# Fitting a nanobody to the aromatic loops of a copper-binding protein

A phenylalanine stood out in the target's loops, with tyrosines and a proline nearby and charged residues on either side. The target was a plastocyanin/azurin family copper-binding protein from Pseudomonadota, possibly a single domain of it, and the binder was a 113-residue nanobody.

Target: MLNKSITIFIAFLLSLSASANEMANVSIKKFEFIPKEITVKKGTKIRWTNNEKRQYHNVWFEEQGVPEPDYFFPEEYFEMEFNEVGTFPYRCGPHPKMTGVVIVTD

Starting nanobody: DVQLQASGGGSVQAGGSLRLSCVASQNISDMDWMGWYRQVPGSQRERVALILGTRPIYAGSVEGRFTISRDNAKNSIYLQMNNLKPEDSAVYYCRANYGDSYWGQGTQVTVSS

Here is the predicted structure of the unmutated complex.
């Protein structure tokens, strides 16, 4: 592996881990979605994990016209699969300043 | 630091009932929230029931069959489990949030058909 330190091989592996055929992750801590903006390929499942100590949150794609979803508590998670190309802003319902965006590409 | 002691697990036939108890080492009136989780081997823990202030919140799979309650005088919460099903078999954990999250030792519930 070190003898084959061509950046292309490492970049390909990182790209596969980040976006390809696996789950992407968003962490929630200190009332923030981390990363605030995430770009994934169509077909990716994203997991939001609540890493707060006490606070419950949700992930609400309000601009898509969906009802506010249930809360998830510390050490719990919410998952969603993204099958359409586009830009999908979201927020926490109880915490309107907690915002994020999912960008889905081909 | 909060110590939690869960008890009341056991074996029961499908359709039966069990009552779990969790005793806390501090006043439960001071907790942010408390609840019951369960875990089947090979799976993550899932929330079963939680009391947020005075409001109970239930997983859909147990709503109508399970009832969470609290008794501040006994420093305890309870889970009344009625109409038990084989899929309710799990290790049940008490959880309390008081700044940080604290977990009790598990109590095994086994429901046989």
């Amino acid at each position: 592996m070190l003898n084959k330190s061509i950046t292309i091989f490492i970049a390909f592996l990182l790209s596969l881990s980040a976006s390809a055929n696996e789950m992407a992750n968003v962490s929630i801590k200190k009332f923030e979605f981390i990363p605030k903006e995430i770009t994934v390929k169509k077909g990716t499942k994203i997991r939001w994990t609540n890493n707060e100590k006490r606070q419950y949150h949700n992930v609400w794609f309000e601009e898509q016209g969906v009802p506010e979803p249930d809360y998830f508590f510390p050490e719990e998670y919410f998952e969603m699969e993204f099958n359409e190309v586009g830009t999908f802003p979201y927020r926490c319902g109880p915490h309107p300043k907690m915002t994020g965006v999912v960008i889905v590409t081909d | 630091d909060v110590q939690l002691q869960a008890s009341g697990g056991g074996s029961v036939q499908a359709g039966g009932s069990l009552r779990l108890s969790c005793v806390a080492s501090q006043n439960i009136s001071d907790m942010d929230w408390m609840g019951w989780y369960r875990q089947v081997p090979g799976s993550q823990r899932e929330r079963v029931a939680l009391i947020l202030g005075t409001r109970p919140i239930y997983a859909g799979s147990v709503e109508g069959r399970f009832t969470i309650s609290r008794d501040n005088a006994k420093n305890s919460i309870y889970l009344q489990m009625n109409n038990l099903k084989p899929e309710d078999s799990a290790v049940y954990y008490c959880r309390a949030n008081y700044g940080d999250s604290y977990w009790g030792q598990g109590t095994q519930v086994t429901v046989s058909s």

All structures and outcomes here were computed, and none came from an experiment. Numbering ran sequentially along each chain, without an antibody scheme. Every swap was in the binder, and each mutant was built on and compared with the incumbent, the best design so far. The first incumbent had no reliably modelled pose.

## 1. p.Trp33Glu and p.Asp100Trp

Neither Trp33 in CDR1 nor Asp100 in CDR3 had a known partner. The two swaps were evaluated together, and the predicted effect on binding was unfavorable. Trading the places of a ring and an acid left the pose unresolved, with no contacts to explain the decline.

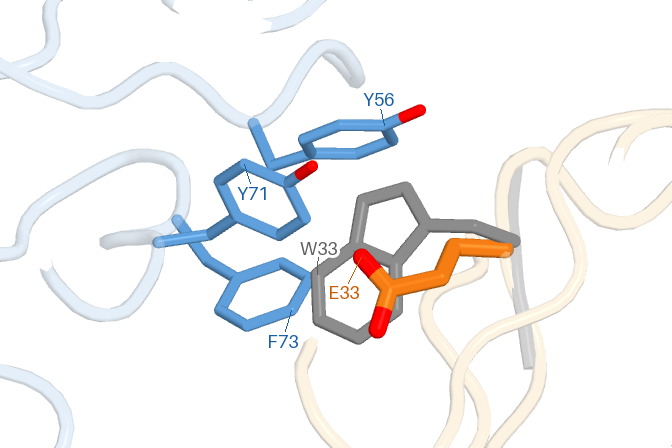
p.Trp33Glu near target Tyr56, Tyr71 and Phe73, with the old binder laid onto the new pose (old side chain gray, new orange, target blue). Throughout, dashed lines are the polar contacts of just the one model drawn; only those that persist from model to model count as bonds in the text.

## 2. p.Leu52Val and p.Asp100Ile

Consider shortening Leu52 in CDR2 and making Asp100 hydrophobic, both still without defined contacts. Predicted binding worsened. Again no dependable pose emerged to suggest why.

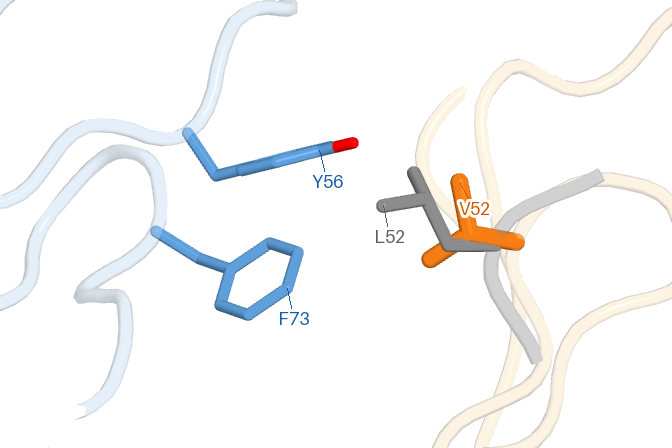
p.Leu52Val near target Tyr56 and Phe73, with the old binder laid onto the new pose.

## 3. p.Arg95Asn and p.Asn97His

These CDR3 residues also had no established partners. After both swaps, modelled affinity was lower. The binder's placement stayed uncertain, and neither swap could be singled out.

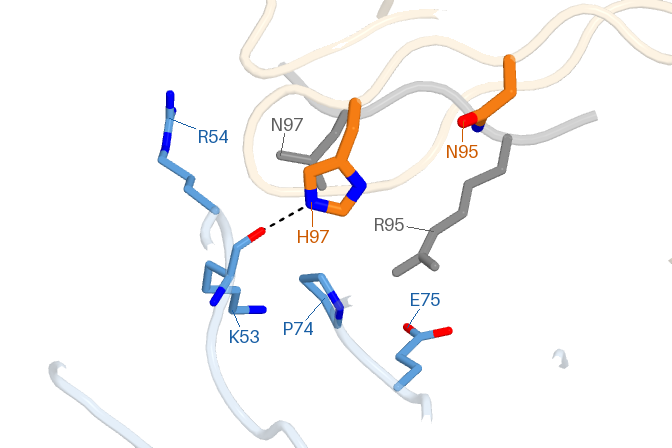
p.Arg95Asn and p.Asn97His with target Lys53, Arg54, Pro74 and Glu75.

## 4. p.Arg95Asn

This mutant changed only Arg95, whose contacts remained unknown. Predicted binding was diminished. Losing the long, positive side chain was therefore costly by itself, though no pose showed why.

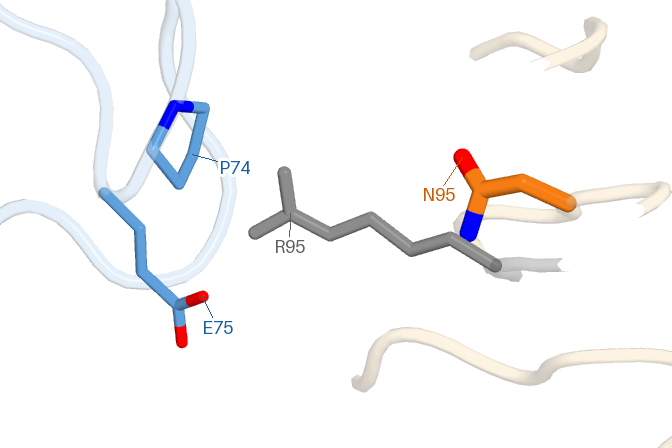
p.Arg95Asn with target Pro74 and Glu75.

## 5. p.Asp32Ser and p.Leu50Ala

Asp32 in CDR1 and Leu50 in CDR2, neither with a known contact, both became smaller. The computed call on binding was favorable, and this mutant became the incumbent.

A credible pose appeared, with Ser32 grazing target Arg54 and Ala50 resting against target Phe73. Trimming the leucine may have made room for that ring, but the two swaps shared the credit.

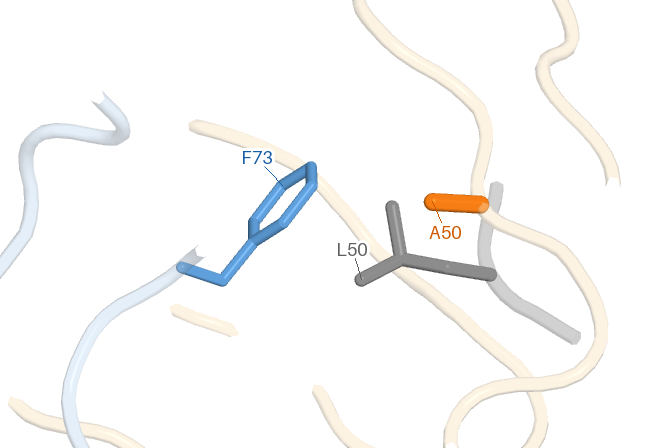
p.Leu50Ala with target Phe73.

## 6. p.Met34Val, p.Ala50Leu and p.Ile57Met

Met34 had no lasting target contact, while Ala50 and Ile57 both lay against target Phe73. Together these swaps worsened predicted binding.

Leu50 and Met57 still reached the ring, and Val34 made no steady contact. However, binder Trp33 lost its packing on target Tyr56, Leu52 left target Phe73, and Arg55 lost a hydrogen bond to target Tyr71. Extra bulk at 50 may have displaced these neighbors.

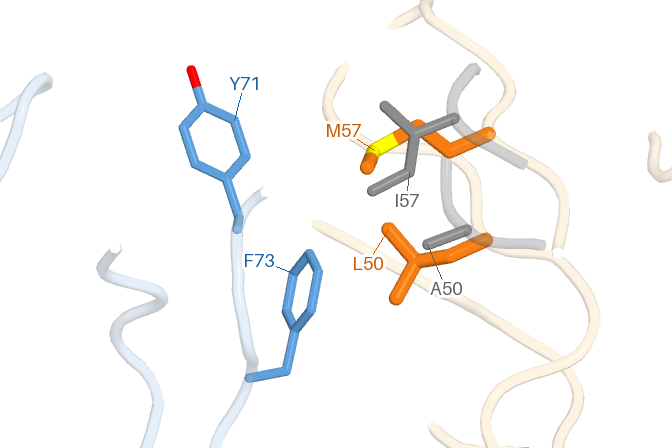
p.Ala50Leu and p.Ile57Met with target Tyr71 and Phe73.

## 7. p.Leu52His

Leu52 had packed against target Tyr56, Tyr71 and Phe73. After the swap, predicted affinity was higher, and His52 was carried forward.

The histidine both packed against and hydrogen-bonded to target Tyr56. Binder Ser32, Tyr37 and Gln44 gained packing on target Arg54, Glu76 and Tyr77, respectively, while binder Trp33 left target Tyr56 and Asn97 stopped packing on target Arg54. A ring that could also hydrogen-bond seemed to suit this partly polar surface better than a purely hydrophobic chain.

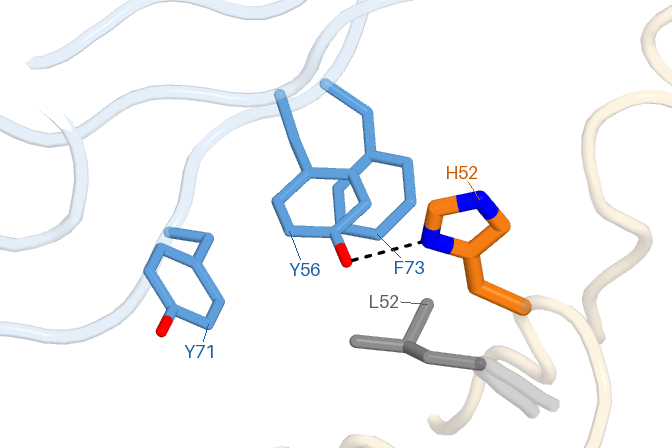
p.Leu52His with target Tyr56, Tyr71 and Phe73.

## 8. p.Asn97Ile and p.Asp100Asn

Asn97 had hydrogen-bonded to the backbone of target Lys53, a residue Asp100 only brushed. In the double mutant, predicted binding was greatly diminished and the pose became unreliable. Isoleucine's side chain cannot hydrogen-bond, and Asn100 removed a negative charge near the lysine, so either could have mattered.

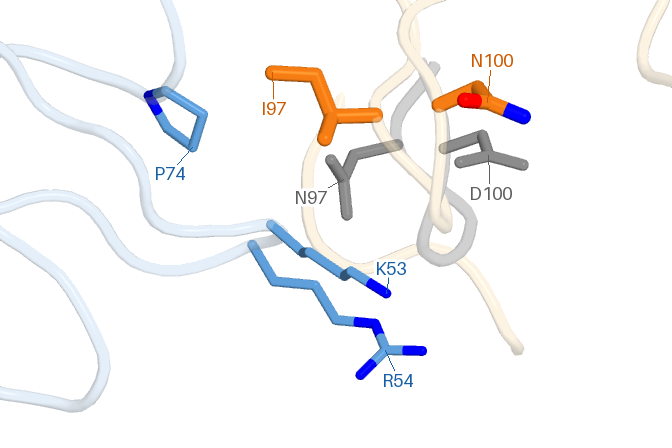
p.Asn97Ile and p.Asp100Asn with target Lys53, Arg54 and Pro74.

## 9. p.Arg55Lys

Binder Arg55 in CDR2 had hydrogen-bonded to target Tyr71. Lysine was evaluated in its place, and the predicted effect was strongly unfavorable. No trustworthy pose remained. The charge was unchanged, so this incumbent may have relied on arginine's reach or hydrogen-bonding geometry.

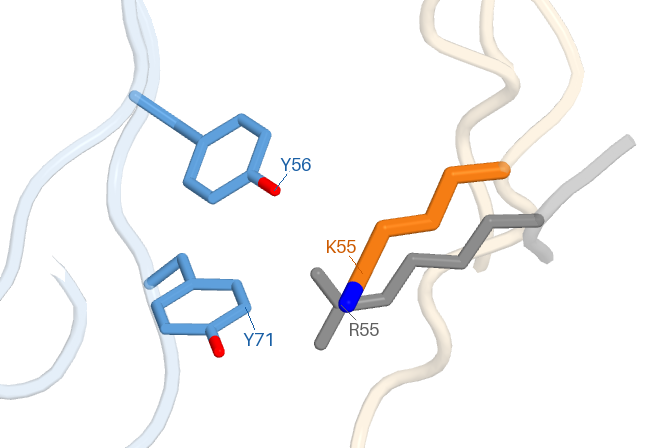
p.Arg55Lys with target Tyr56 and Tyr71.

## 10. p.Ser32Glu, p.Trp33Phe and p.His52Leu

Ser32 had packed against and hydrogen-bonded to target Arg54. Trp33 had bonded to that arginine's backbone and covered target Phe73 and Pro74, while His52 held target Tyr56. Swapping all three worsened modelled binding.

Glu32 formed a salt bridge with target Arg54, Phe33 kept the tryptophan's packing, and Leu52 lay against target Tyr56 and Phe73. The original hydrogen bonds at all three positions disappeared, as did binder Ile57's packing on target Tyr56. The salt bridge apparently could not make up the difference.

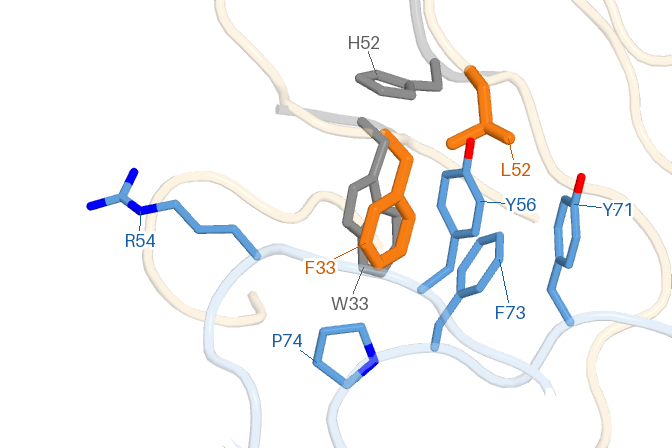
p.Trp33Phe and p.His52Leu with target Arg54, Tyr56, Tyr71, Phe73 and Pro74.

## 11. p.Ser32Lys

Ser32 still held target Arg54 through packing and a hydrogen bond. After this swap, expected affinity was lower.

Lys32 packed on the arginine but hydrogen-bonded to target Gln55 instead. Binder Asn97 regained packing on target Arg54, and Gln44 lost it on target Tyr77. A long, positive side chain was plausibly a poorer neighbor for arginine than a small hydroxyl.

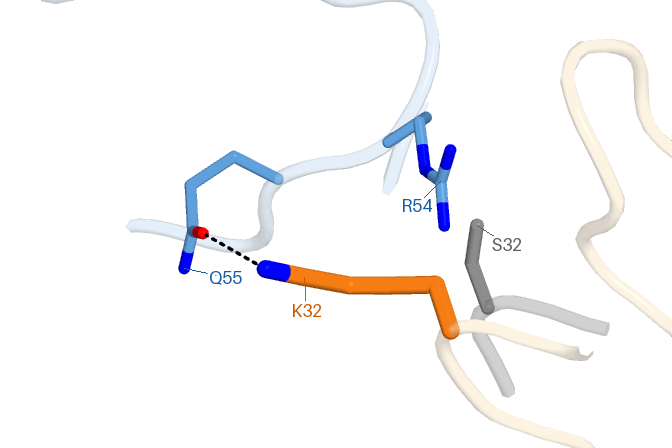
p.Ser32Lys with target Arg54 and Gln55.

## 12. p.Ser32Ala and p.Arg55Tyr

This mutant replaced two hydrogen-bonding residues, Ser32 at target Arg54 and Arg55 at target Tyr71. Predicted binding was sharply diminished, and the binder could no longer be placed reliably. The missing hydroxyl, the missing arginine or both may have been responsible.

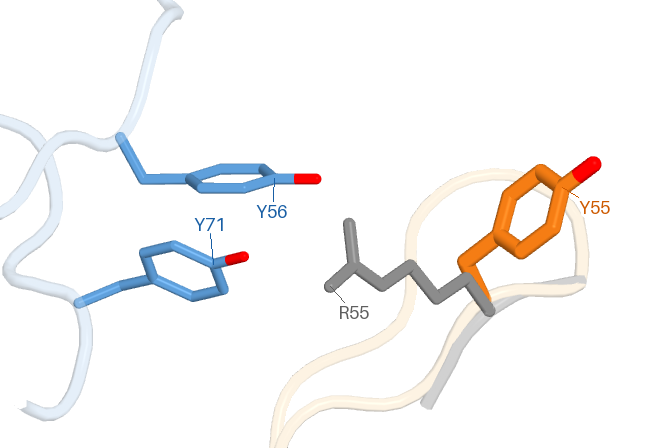
p.Arg55Tyr near target Tyr56 and Tyr71, with the mutant laid onto the earlier pose.

## 13. p.Arg95Asp and p.Gly99Ser

Arg95 had formed a salt bridge with target Glu75 and a hydrogen bond to the backbone of target Pro74. Gly99 had skimmed target Lys53 and Arg54. The computed call on the pair was strongly unfavorable, with no dependable pose. Putting an acid beside the target's glutamates was the likelier cause, although Ser99 was not tested alone.

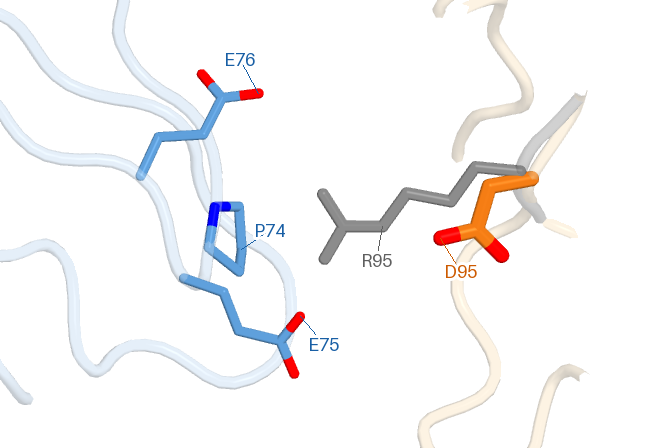
p.Arg95Asp near target Pro74, Glu75 and Glu76, with the mutant laid onto the earlier pose.

## 14. p.Trp33Phe and p.Arg55Lys

Consider two conservative swaps, at Trp33, which touched target Arg54, Phe73 and Pro74, and at Arg55, which bonded to target Tyr71. Predicted binding improved, and both entered the incumbent.

Phe33 packed against all three of the tryptophan's partners, while Lys55 only brushed target Tyr56 and Tyr71. His52 moved its hydrogen bond from target Tyr56 to the Arg54 backbone, previously held by Trp33, and gained packing on target Phe73. Binder Tyr37 stopped packing on target Glu76. Lys55 alone had fared very poorly, so the smaller ring at 33 may have allowed a rearrangement that made Arg55 dispensable.

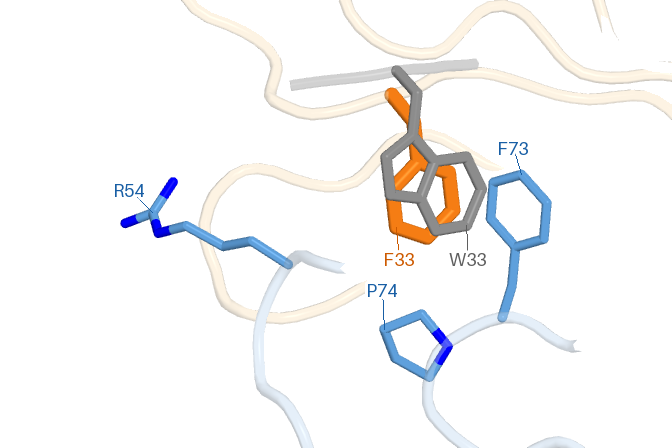
p.Trp33Phe with target Arg54, Phe73 and Pro74.

## 15. p.Arg95Gln and p.Asp100His

Arg95 had kept its links to target Pro74 and Glu75, and Asp100 now formed a salt bridge with target Lys53. After both swaps, modelled affinity was far lower and the pose was uncertain. Removing both charge pairs probably explained this, though their shares could not be separated.

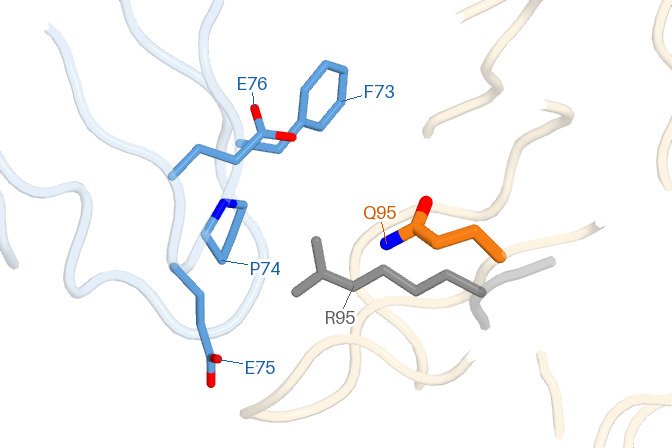
p.Arg95Gln with target Phe73, Pro74, Glu75 and Glu76.

## 16. p.Phe33Leu and p.His52Val

Between them, Phe33 and His52 had covered target Arg54, Tyr56, Phe73 and Pro74. With both made aliphatic, predicted binding was greatly diminished and no convincing pose survived. Hydrophobicity alone seemed unable to replace two flat rings and the histidine's backbone hydrogen bond.

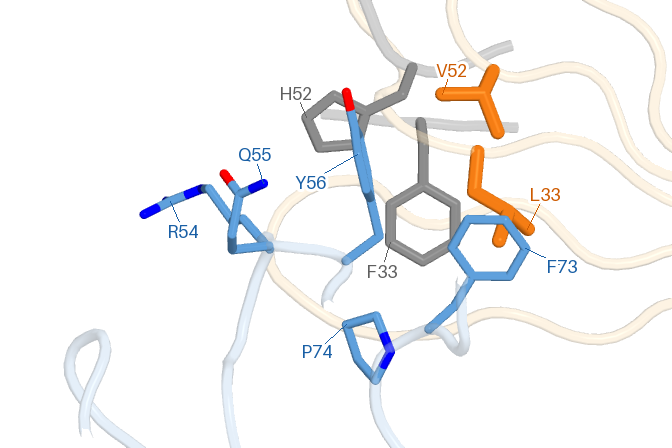
p.Phe33Leu and p.His52Val with target Arg54, Gln55, Tyr56, Phe73 and Pro74.

## 17. p.Ile28Val, p.Met34Ile and p.Tyr98Asp

Ile28 and Met34 in CDR1 had no persistent target contacts, and Tyr98 in CDR3 only grazed target Arg54. The predicted effect of the three swaps was favorable, and all were carried forward.

Asp98 made a backbone hydrogen bond to target Arg54, while binder Arg47 lost packing on target Glu76. Val28 and Ile34 still made no steady contact. An acid may have suited this positive loop, but indirect effects from the other swaps remained possible.

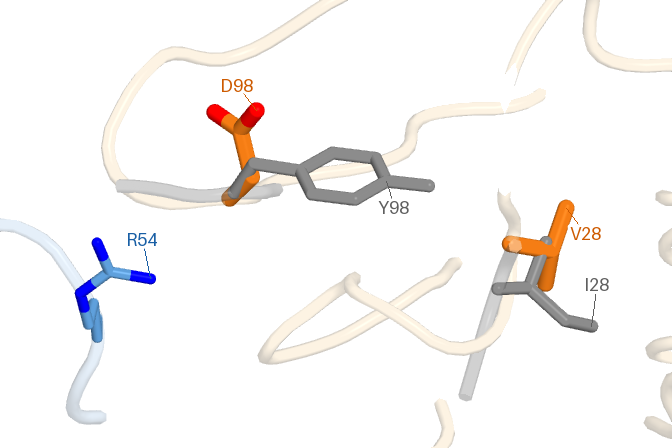
p.Tyr98Asp and p.Ile28Val with target Arg54.

## 18. p.Ala50Ile and p.Ile57Asp

Ala50 had rested on target Phe73, and Ile57 had spanned target Tyr56, Tyr71 and Phe73. Swapping both made computed binding much worse.

Ile50 still met the phenylalanine, but Asp57 kept only a glancing contact with target Tyr71. Binder Phe33 and His52 also lost their hold on target Arg54. A short, charged side chain probably fitted the aromatic cluster poorly, and crowding at 50 may have added to the loss.

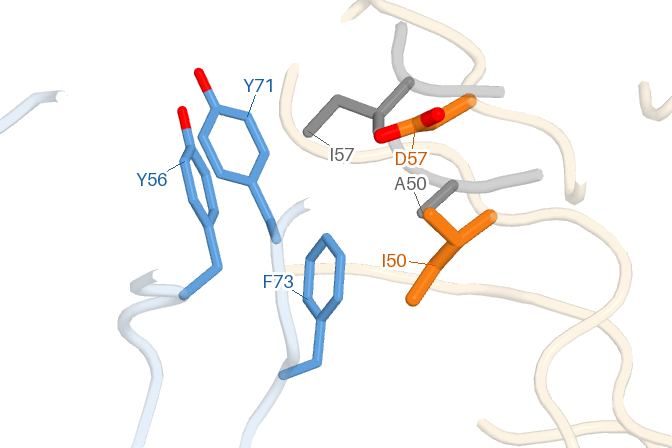
p.Ala50Ile and p.Ile57Asp with target Tyr56, Tyr71 and Phe73.

## 19. p.His52Leu

His52 had bonded to the backbone of target Arg54 and packed on target Tyr56 and Phe73. After this single swap, predicted affinity was far lower.

Leu52 kept both packing contacts but could not supply the hydrogen bond. Binder Phe33 lost its packing on target Arg54, and Ile57 left both target tyrosines. The histidine's bond therefore appeared to help seat the surrounding residues.

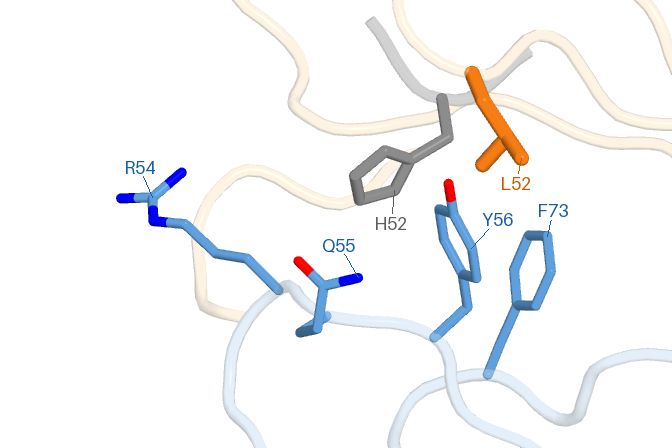
p.His52Leu with target Arg54, Gln55, Tyr56 and Phe73.

## The best design

Mutant 17 was best overall, with a confidently modelled interface and far better predicted binding than the start. It carried p.Ile28Val, p.Asp32Ser, p.Trp33Phe, p.Met34Ile, p.Leu50Ala, p.Leu52His, p.Arg55Lys and p.Tyr98Asp.

Final nanobody: DVQLQASGGGSVQAGGSLRLSCVASQNVSDMSFIGWYRQVPGSQRERVAAIHGTKPIYAGSVEGRFTISRDNAKNSIYLQMNNLKPEDSAVYYCRANDGDSYWGQGTQVTVSS

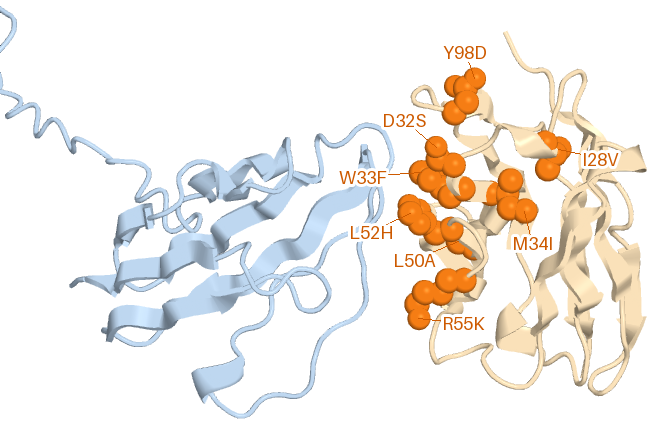
The whole final complex, target pale blue and binder pale orange, with side chains that differ from the start as orange spheres.

## What this target wanted

The predictions favored surrounding target Phe73 with an aromatic ring at binder position 33, a small residue at 50, histidine at 52 and a branched hydrophobic residue at 57. Histidine had the clearest support, beating leucine in both single-swap comparisons, probably because it could pack and hydrogen-bond at once.

On the positive side of the site, they favored polar partners: binder Ser32 and Asp98 for target Arg54, and Asn97 for the backbone of target Lys53. On the acidic side, binder Arg95 paired with target Glu75 and Glu76, and every mutant that replaced it fared worse. The binder's framework also contributed, with Arg47 meeting target Tyr71, Phe73 and Glu76, Tyr37 bonding to target Glu76 and Gln44 to target Tyr77, though none was varied.

The predictions argued against aliphatic residues at 52, lysine at 32 and loss of the charge at 95. On evidence from combined swaps only, they also disfavored bulk at 50, an acid at 57 and loss of Asp100. Even a conservative swap depended on its neighbors, as Lys55 was favored only alongside Phe33.